Interviewer: The binder covers a surface made mostly of loops on pyrrolidone-carboxylate peptidase from Cyanobacteriota.

The target's sequence is: MQKKILLTSFDIWLSQQESNSSDDLLLGLAKMASLSHDLKFLHRLPVDVQLASSLVIAKINELQPDYIICCGMAASRSQLSVEVLASSTSTLPVEFTNSADILPQESRNSPENILQTSVDLEKLLVGTAAVEISYDCGKFVCEGLYYSVLDYLHQSQLSIKCIFVHVPIFNPENLPKIIADFIVIINNLALL

The starting minibinder, 63 residues long, is: MSPLDINFELLPEEIRKALEKDGSKVIKEAFSKGKISKKEFKKALEILYAKLGPKEFDKLFQQ

How does it sit on that surface?

Designer: It has no reliable placement at the outset. All the structures and binding effects we discuss are computed, and none is measured.

Interviewer: Each trial is made on the current lead and compared with it, beginning with this starting design. What does E46A do?

Designer: It is predicted to diminish binding. Alanine removes a carboxylate from binder helix 4, but neither version docks reliably, so contacts cannot explain the loss.

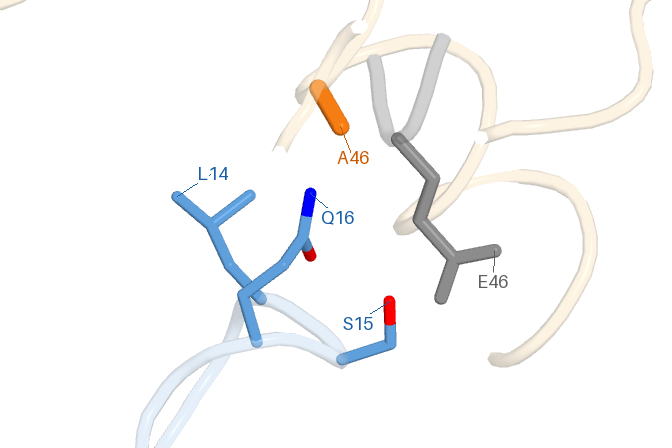
E46A is shown with the old side chain gray, the new one orange, and target Leu14, Ser15 and Gln16 blue. Each close-up shows one of several predicted models, with close polar atoms joined by dashes; the text follows the consensus of the predictions, so the two can differ.

Interviewer: And S32L, in helix 3?

Designer: It is predicted to be harmless, with no gain, and is not kept. The binder now takes a defined position, but the larger, nonpolar leucine only grazes target Pro93 and Val94, probably burying little surface.

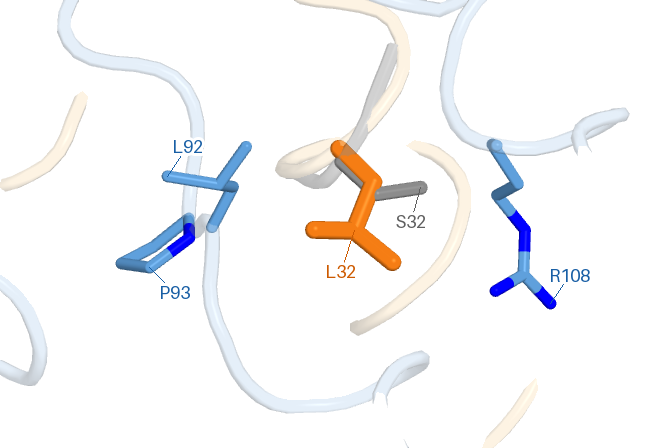
S32L is shown near target Leu92, Pro93 and Arg108, with the old binder overlaid on the new pose.

Interviewer: What about L4K with K42G?

Designer: That pair is inferior by the score. Helix 1 gains a positive charge, while helix 4 trades one for a flexible glycine. Placement is uncertain before and after, leaving the cause open.

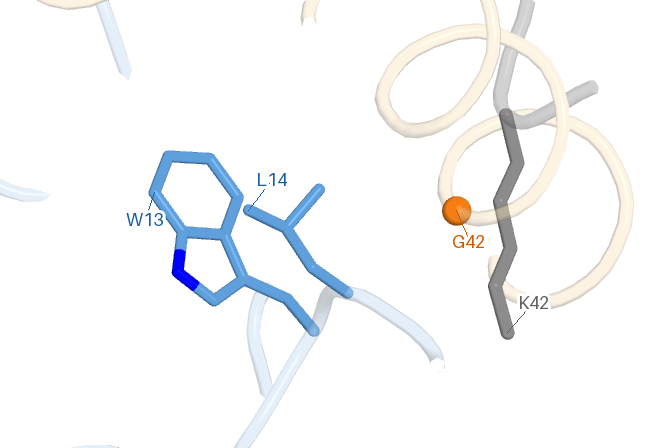
K42G is shown beside target Trp13 and Leu14.

Interviewer: What happens with Q63F, at the tip of the binder's tail?

Designer: Predicted binding is about the same, so the starting design stays. The binder does settle, with Phe63 against target Trp13 and Phe140 and a hydrogen bond between its backbone and that of target Cys142. These contacts don't explain the lack of gain.

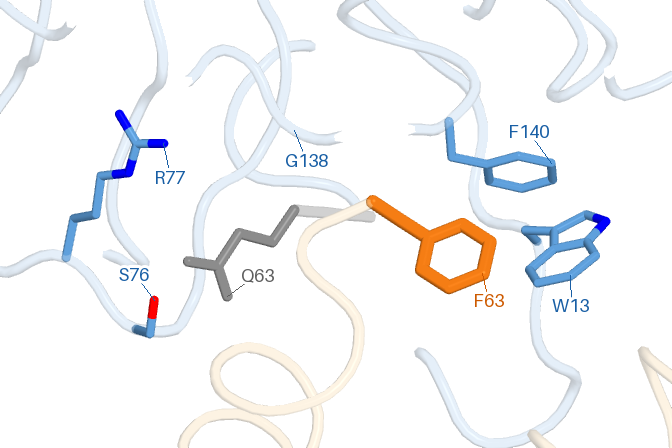
Q63F is shown among target Trp13, Ser76, Arg77, Gly138 and Phe140.

Interviewer: And K55T together with Q63H?

Designer: They are neutral by the score and are left behind. With a shorter, uncharged side chain in helix 5 and a small polar ring at the tip, the binder still lacks a dependable position.

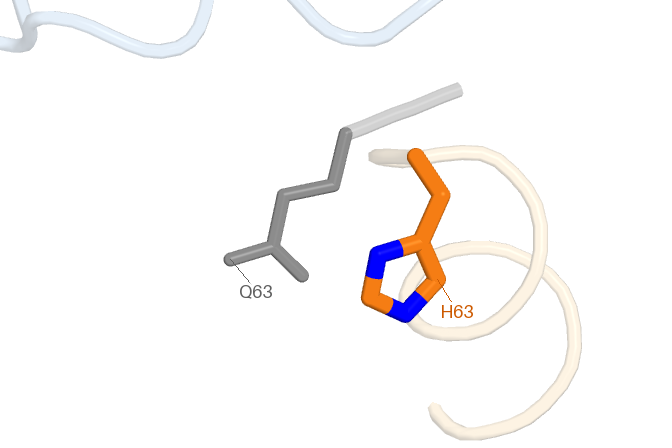
Q63H is shown with the old binder overlaid on the new pose and no target residue near enough to draw.

Interviewer: How does Q63Y fare?

Designer: It is predicted to boost binding, and this design becomes the current lead. Where glutamine had no defined partners, Tyr63 nestles among target Phe10, Trp13, Gln17, Val47, Phe140 and Val141. It hydrogen-bonds to target Gln17 and, through its backbone, to Asn20. Since phenylalanine brings no gain, I infer that this largely nonpolar pocket suits a large ring with a hydroxyl for its polar edge.

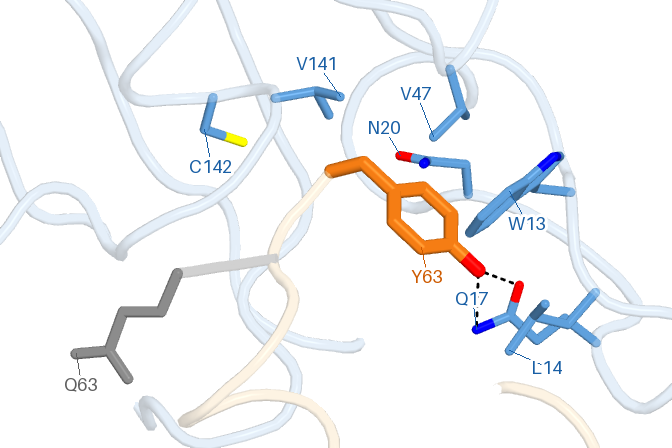
Q63Y is shown among target Trp13, Gln17, Asn20, Val47 and Val141, with the old binder overlaid on the new pose.

Interviewer: On that design, what do K28N and K55T do?

Designer: They make a poorer predicted binder. In the current lead, Lys28 hydrogen-bonds to the backbone of target Lys139, and binder Lys55 rests against target Ser76. After the swaps, docking becomes uncertain. The shorter side chains may not reach, though neither can be blamed alone.

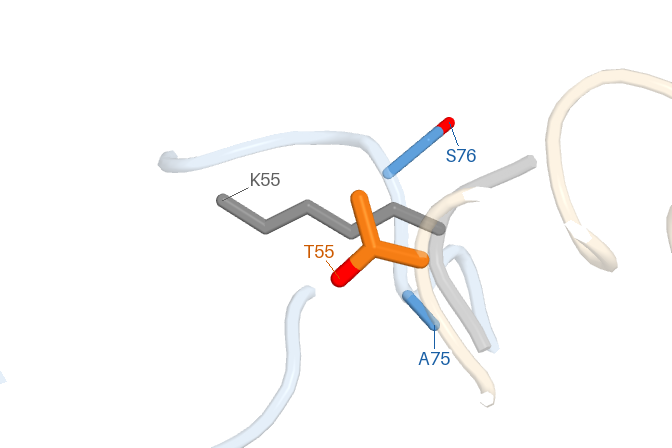
K55T is shown beside target Ala75 and Ser76.

Interviewer: What about F41V by itself?

Designer: It is predicted to be harmful. Phe41, in binder helix 4, lies against target Trp13 and Phe140, and with valine the binder loses its defined placement. A small branched side chain probably cannot replace a broad ring against those aromatics.

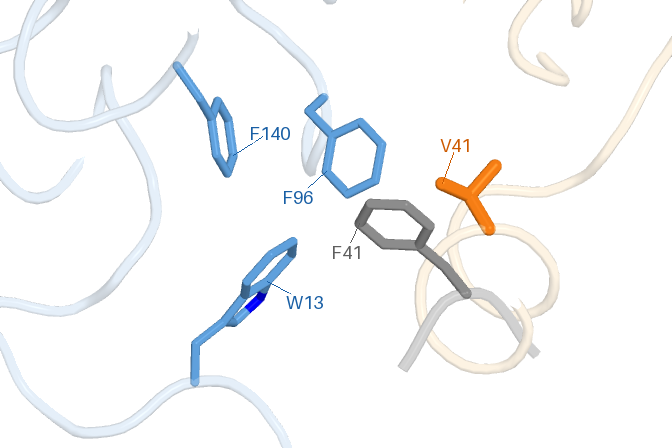
F41V is shown with target Trp13, Phe96 and Phe140.

Interviewer: And the trial combining S32K and Q62H?

Designer: The result is expected to be a weaker binder. Binder Ser32 sits against target Pro93, whereas lysine only skims that region. In the tail, His62 still touches target His166 but trades glutamine's hydrogen bond to it for one to Arg77, and also meets Gly138. Binder Tyr63 loses its backbone bond to target Asn20, so a disturbed tail may contribute.

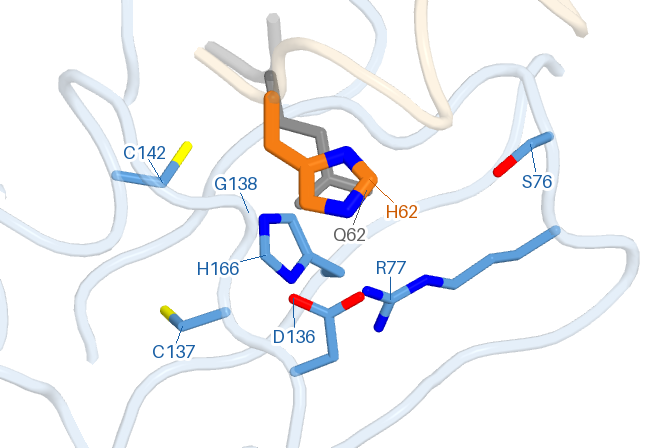
Q62H is shown with nearby target residues including Arg77, Gly138, Cys142 and His166.

Interviewer: What comes of K42H with A50G, both in helix 4?

Designer: Together they are predicted to diminish binding. Binder Lys42 contacts target Trp13 and Leu14 and hydrogen-bonds to the Trp13 backbone, while binder Ala50 just brushes target Gln16. The variant has no trustworthy placement. Losing lysine's reach or loosening the helix with glycine could be responsible.

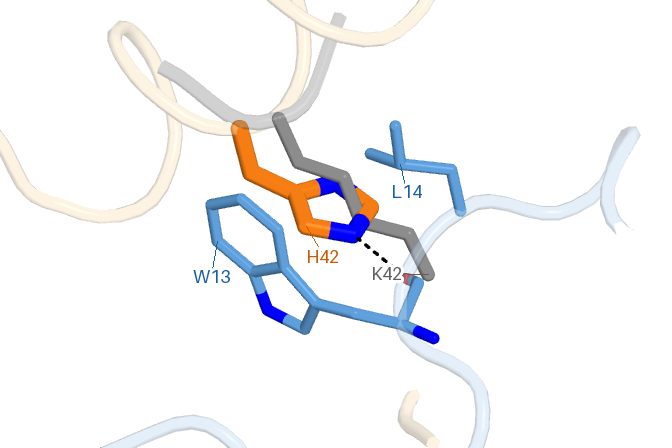
K42H is shown next to target Trp13 and Leu14.

Interviewer: How about K59Y and F61I?

Designer: That design is inferior by the score. Binder Lys59 leans on target Ser76, and binder Phe61 on target Phe140, but the variant no longer docks reliably. Removing an aromatic partner for Phe140 is one plausible cause, and adding bulk near Ser76 is another.

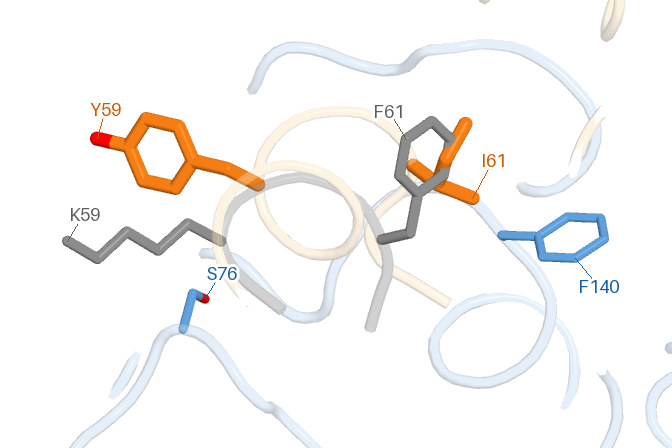
K59Y and F61I are shown with target Ser76 and Phe140.

Interviewer: What do S32N and L45G give?

Designer: They give a far better predicted binder, which becomes the current lead. Binder residue 32 goes from touching target Pro93 to sharing a backbone-to-backbone hydrogen bond with Val94. In helix 4, Leu45 lay against target Trp13, whereas glycine hardly reaches Trp13 or Leu14. Binder Phe57 and Phe61 now meet Trp13, and binder Lys28 meets target Phe140.

Removing leucine may let those rings close around the tryptophan, although neither swap is tested alone. The gain comes despite binder Lys42 losing its bond to Trp13, and binder Gln62 letting go of target His166.

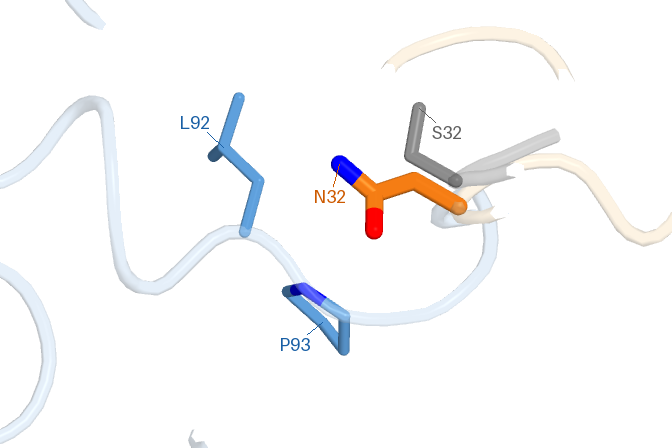
S32N is shown beside target Leu92 and Pro93.

Interviewer: From there, what about K59H with Y63T?

Designer: The pair is predicted to be harmful. His59 keeps lysine's contact with target Ser76. Thr63 stays in the pocket and hydrogen-bonds to target Asn20, but lacks tyrosine's bonds to Gln17 and Met73. Binder Gln62 regains target His166 while losing its backbone bonds to Val141 and Cys142. This suggests that the smaller tip seats the tail less well, though His59 may also matter.

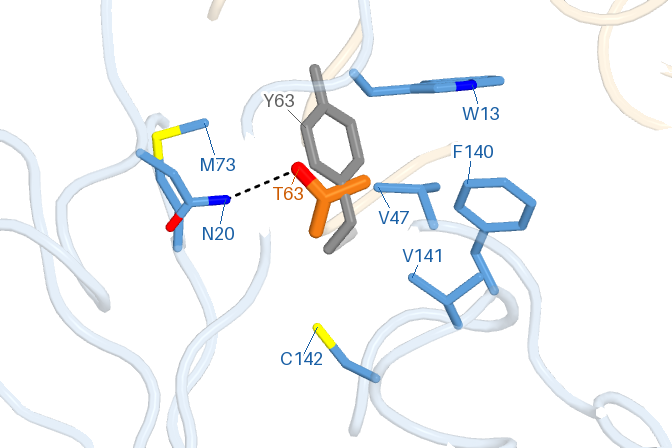
Y63T is shown among target residues including Trp13, Asn20, Val47, Met73 and Phe140.

Interviewer: And A18I, in helix 2?

Designer: It is expected to make a weaker binder. Neither side chain touches the target consistently, and binder Lys42 even regains its bond to target Trp13, so the contacts don't account for this.

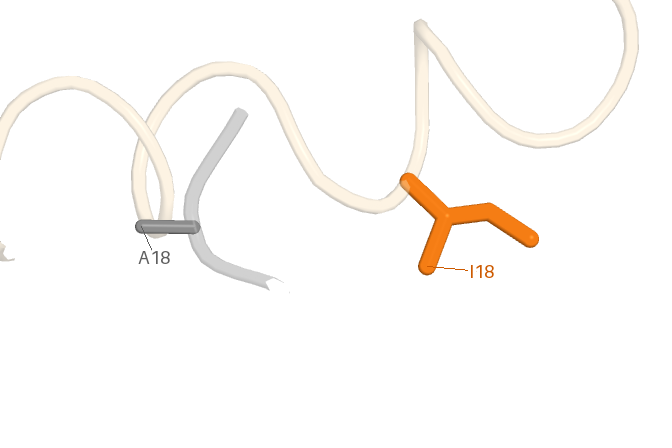
A18I is shown with the old binder overlaid on the new pose and no target residue within drawing range.

Interviewer: What is the effect of E46S with D58H?

Designer: They are predicted to diminish binding sharply. Binder Glu46 hydrogen-bonds to the side chain and backbone of target Ser15, and through its own backbone to Gln16, whereas serine merely grazes that loop. Asp58, in binder helix 5, bonds to the backbones of target Ala75 and Ser76 and to the Ser76 side chain, whereas histidine only rests against Ala75. Binder Lys28 and Lys55 lose contacts too. Carboxylates readily accept hydrogen bonds from backbone amides and hydroxyls, so the pair probably releases two anchors.

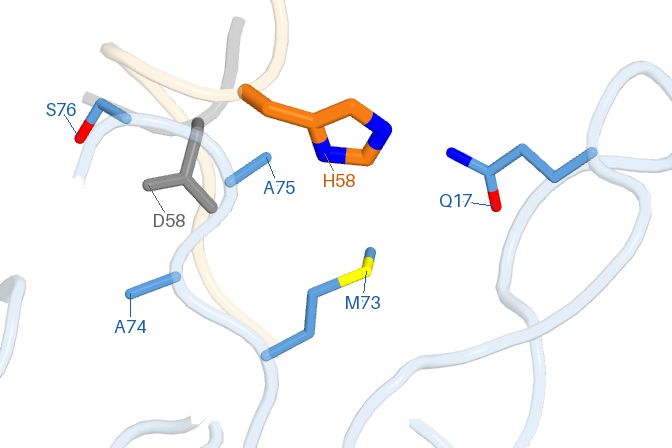
D58H is shown with target Gln17, Met73, Ala74, Ala75 and Ser76.

Interviewer: How does K25E, in helix 3, turn out?

Designer: It is predicted to be helpful and joins the current lead. Lys25 has no persistent target contact, and glutamate only brushes target Lys139. Reversing the charge may replace repulsion with attraction near that lysine, though no salt bridge appears.

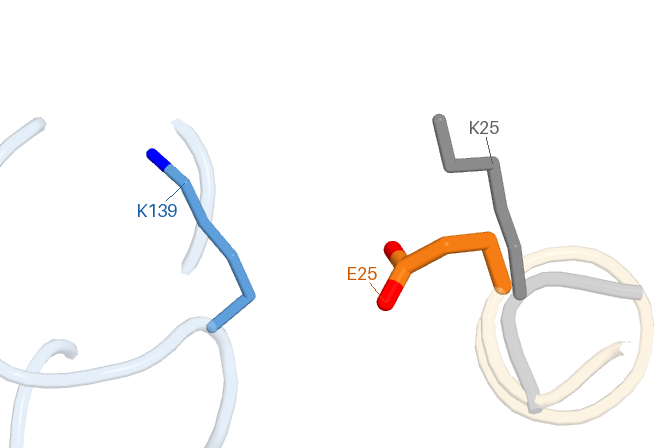
K25E is shown near target Lys139.

Interviewer: And F41V combined with I47V?

Designer: That design is far inferior by the score. Val41 retains contact with target Trp13 but loses Phe140, while binder residue 47 has no lasting target contact in either form. The binder shifts, its Lys28 leaving target Lys139 and Phe140, and its Lys42 leaving target Leu14 while bonding to Trp13. This fits the earlier F41V trial, although I47V may add to the damage.

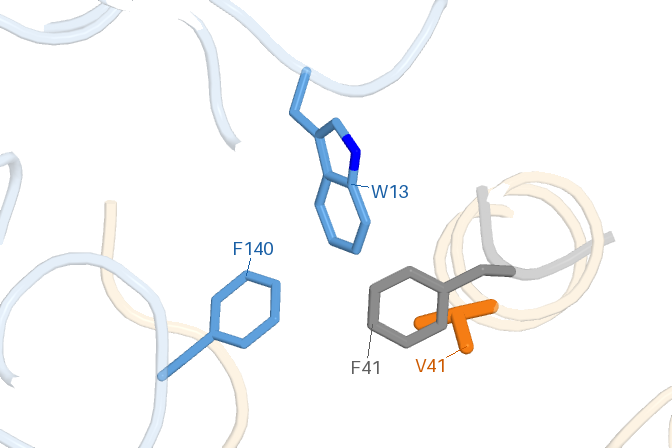
F41V is shown beside target Trp13 and Phe140.

Interviewer: Which design comes out best overall?

Designer: The one carrying K25E, S32N, L45G and Q63Y. It is expected to be a far stronger binder than the start, and its interface is modelled with confidence.

Its sequence is: MSPLDINFELLPEEIRKALEKDGSEVIKEAFNKGKISKKEFKKAGEILYAKLGPKEFDKLFQY

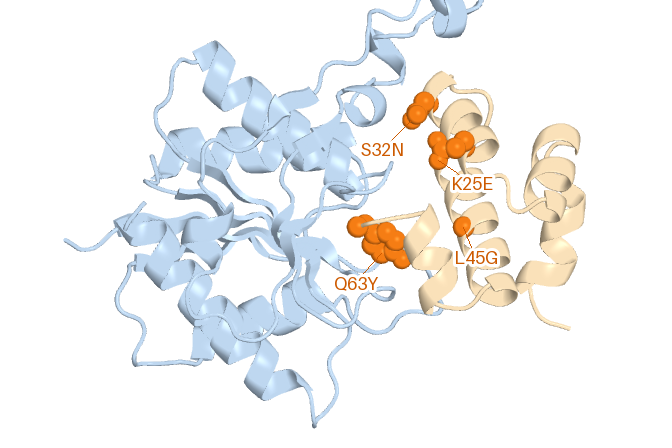
The whole final complex is shown with the target pale blue, the binder pale orange, and side chains that differ from the start as orange spheres.

Interviewer: So what does this target want from a binder?

Designer: The predictions favor aromatic rings around target Trp13 and Phe140, supplied by binder Phe41, Phe57, Phe61 and Tyr63. Single swaps support Phe41 and Tyr63 most directly, and the tyrosine adds a hydrogen bond to target Gln17.

Around this core, they favor polar partners for the target's loops: carboxylates at binder positions 46 and 58, lysine at 28 for the backbone of target Lys139, and Gln62 for the stretch from target Gly138 to Cys142. Binder Lys38 forms a salt bridge with target Asp48, though no swap tests it. Glutamate is preferred to lysine at binder position 25, and Asn32 and Gly45 are favored as a pair.

They argue against shrinking the rings at binder positions 41 and 63, removing both carboxylate anchors, or assuming that a position away from the interface, such as Ala18, can take extra bulk without cost.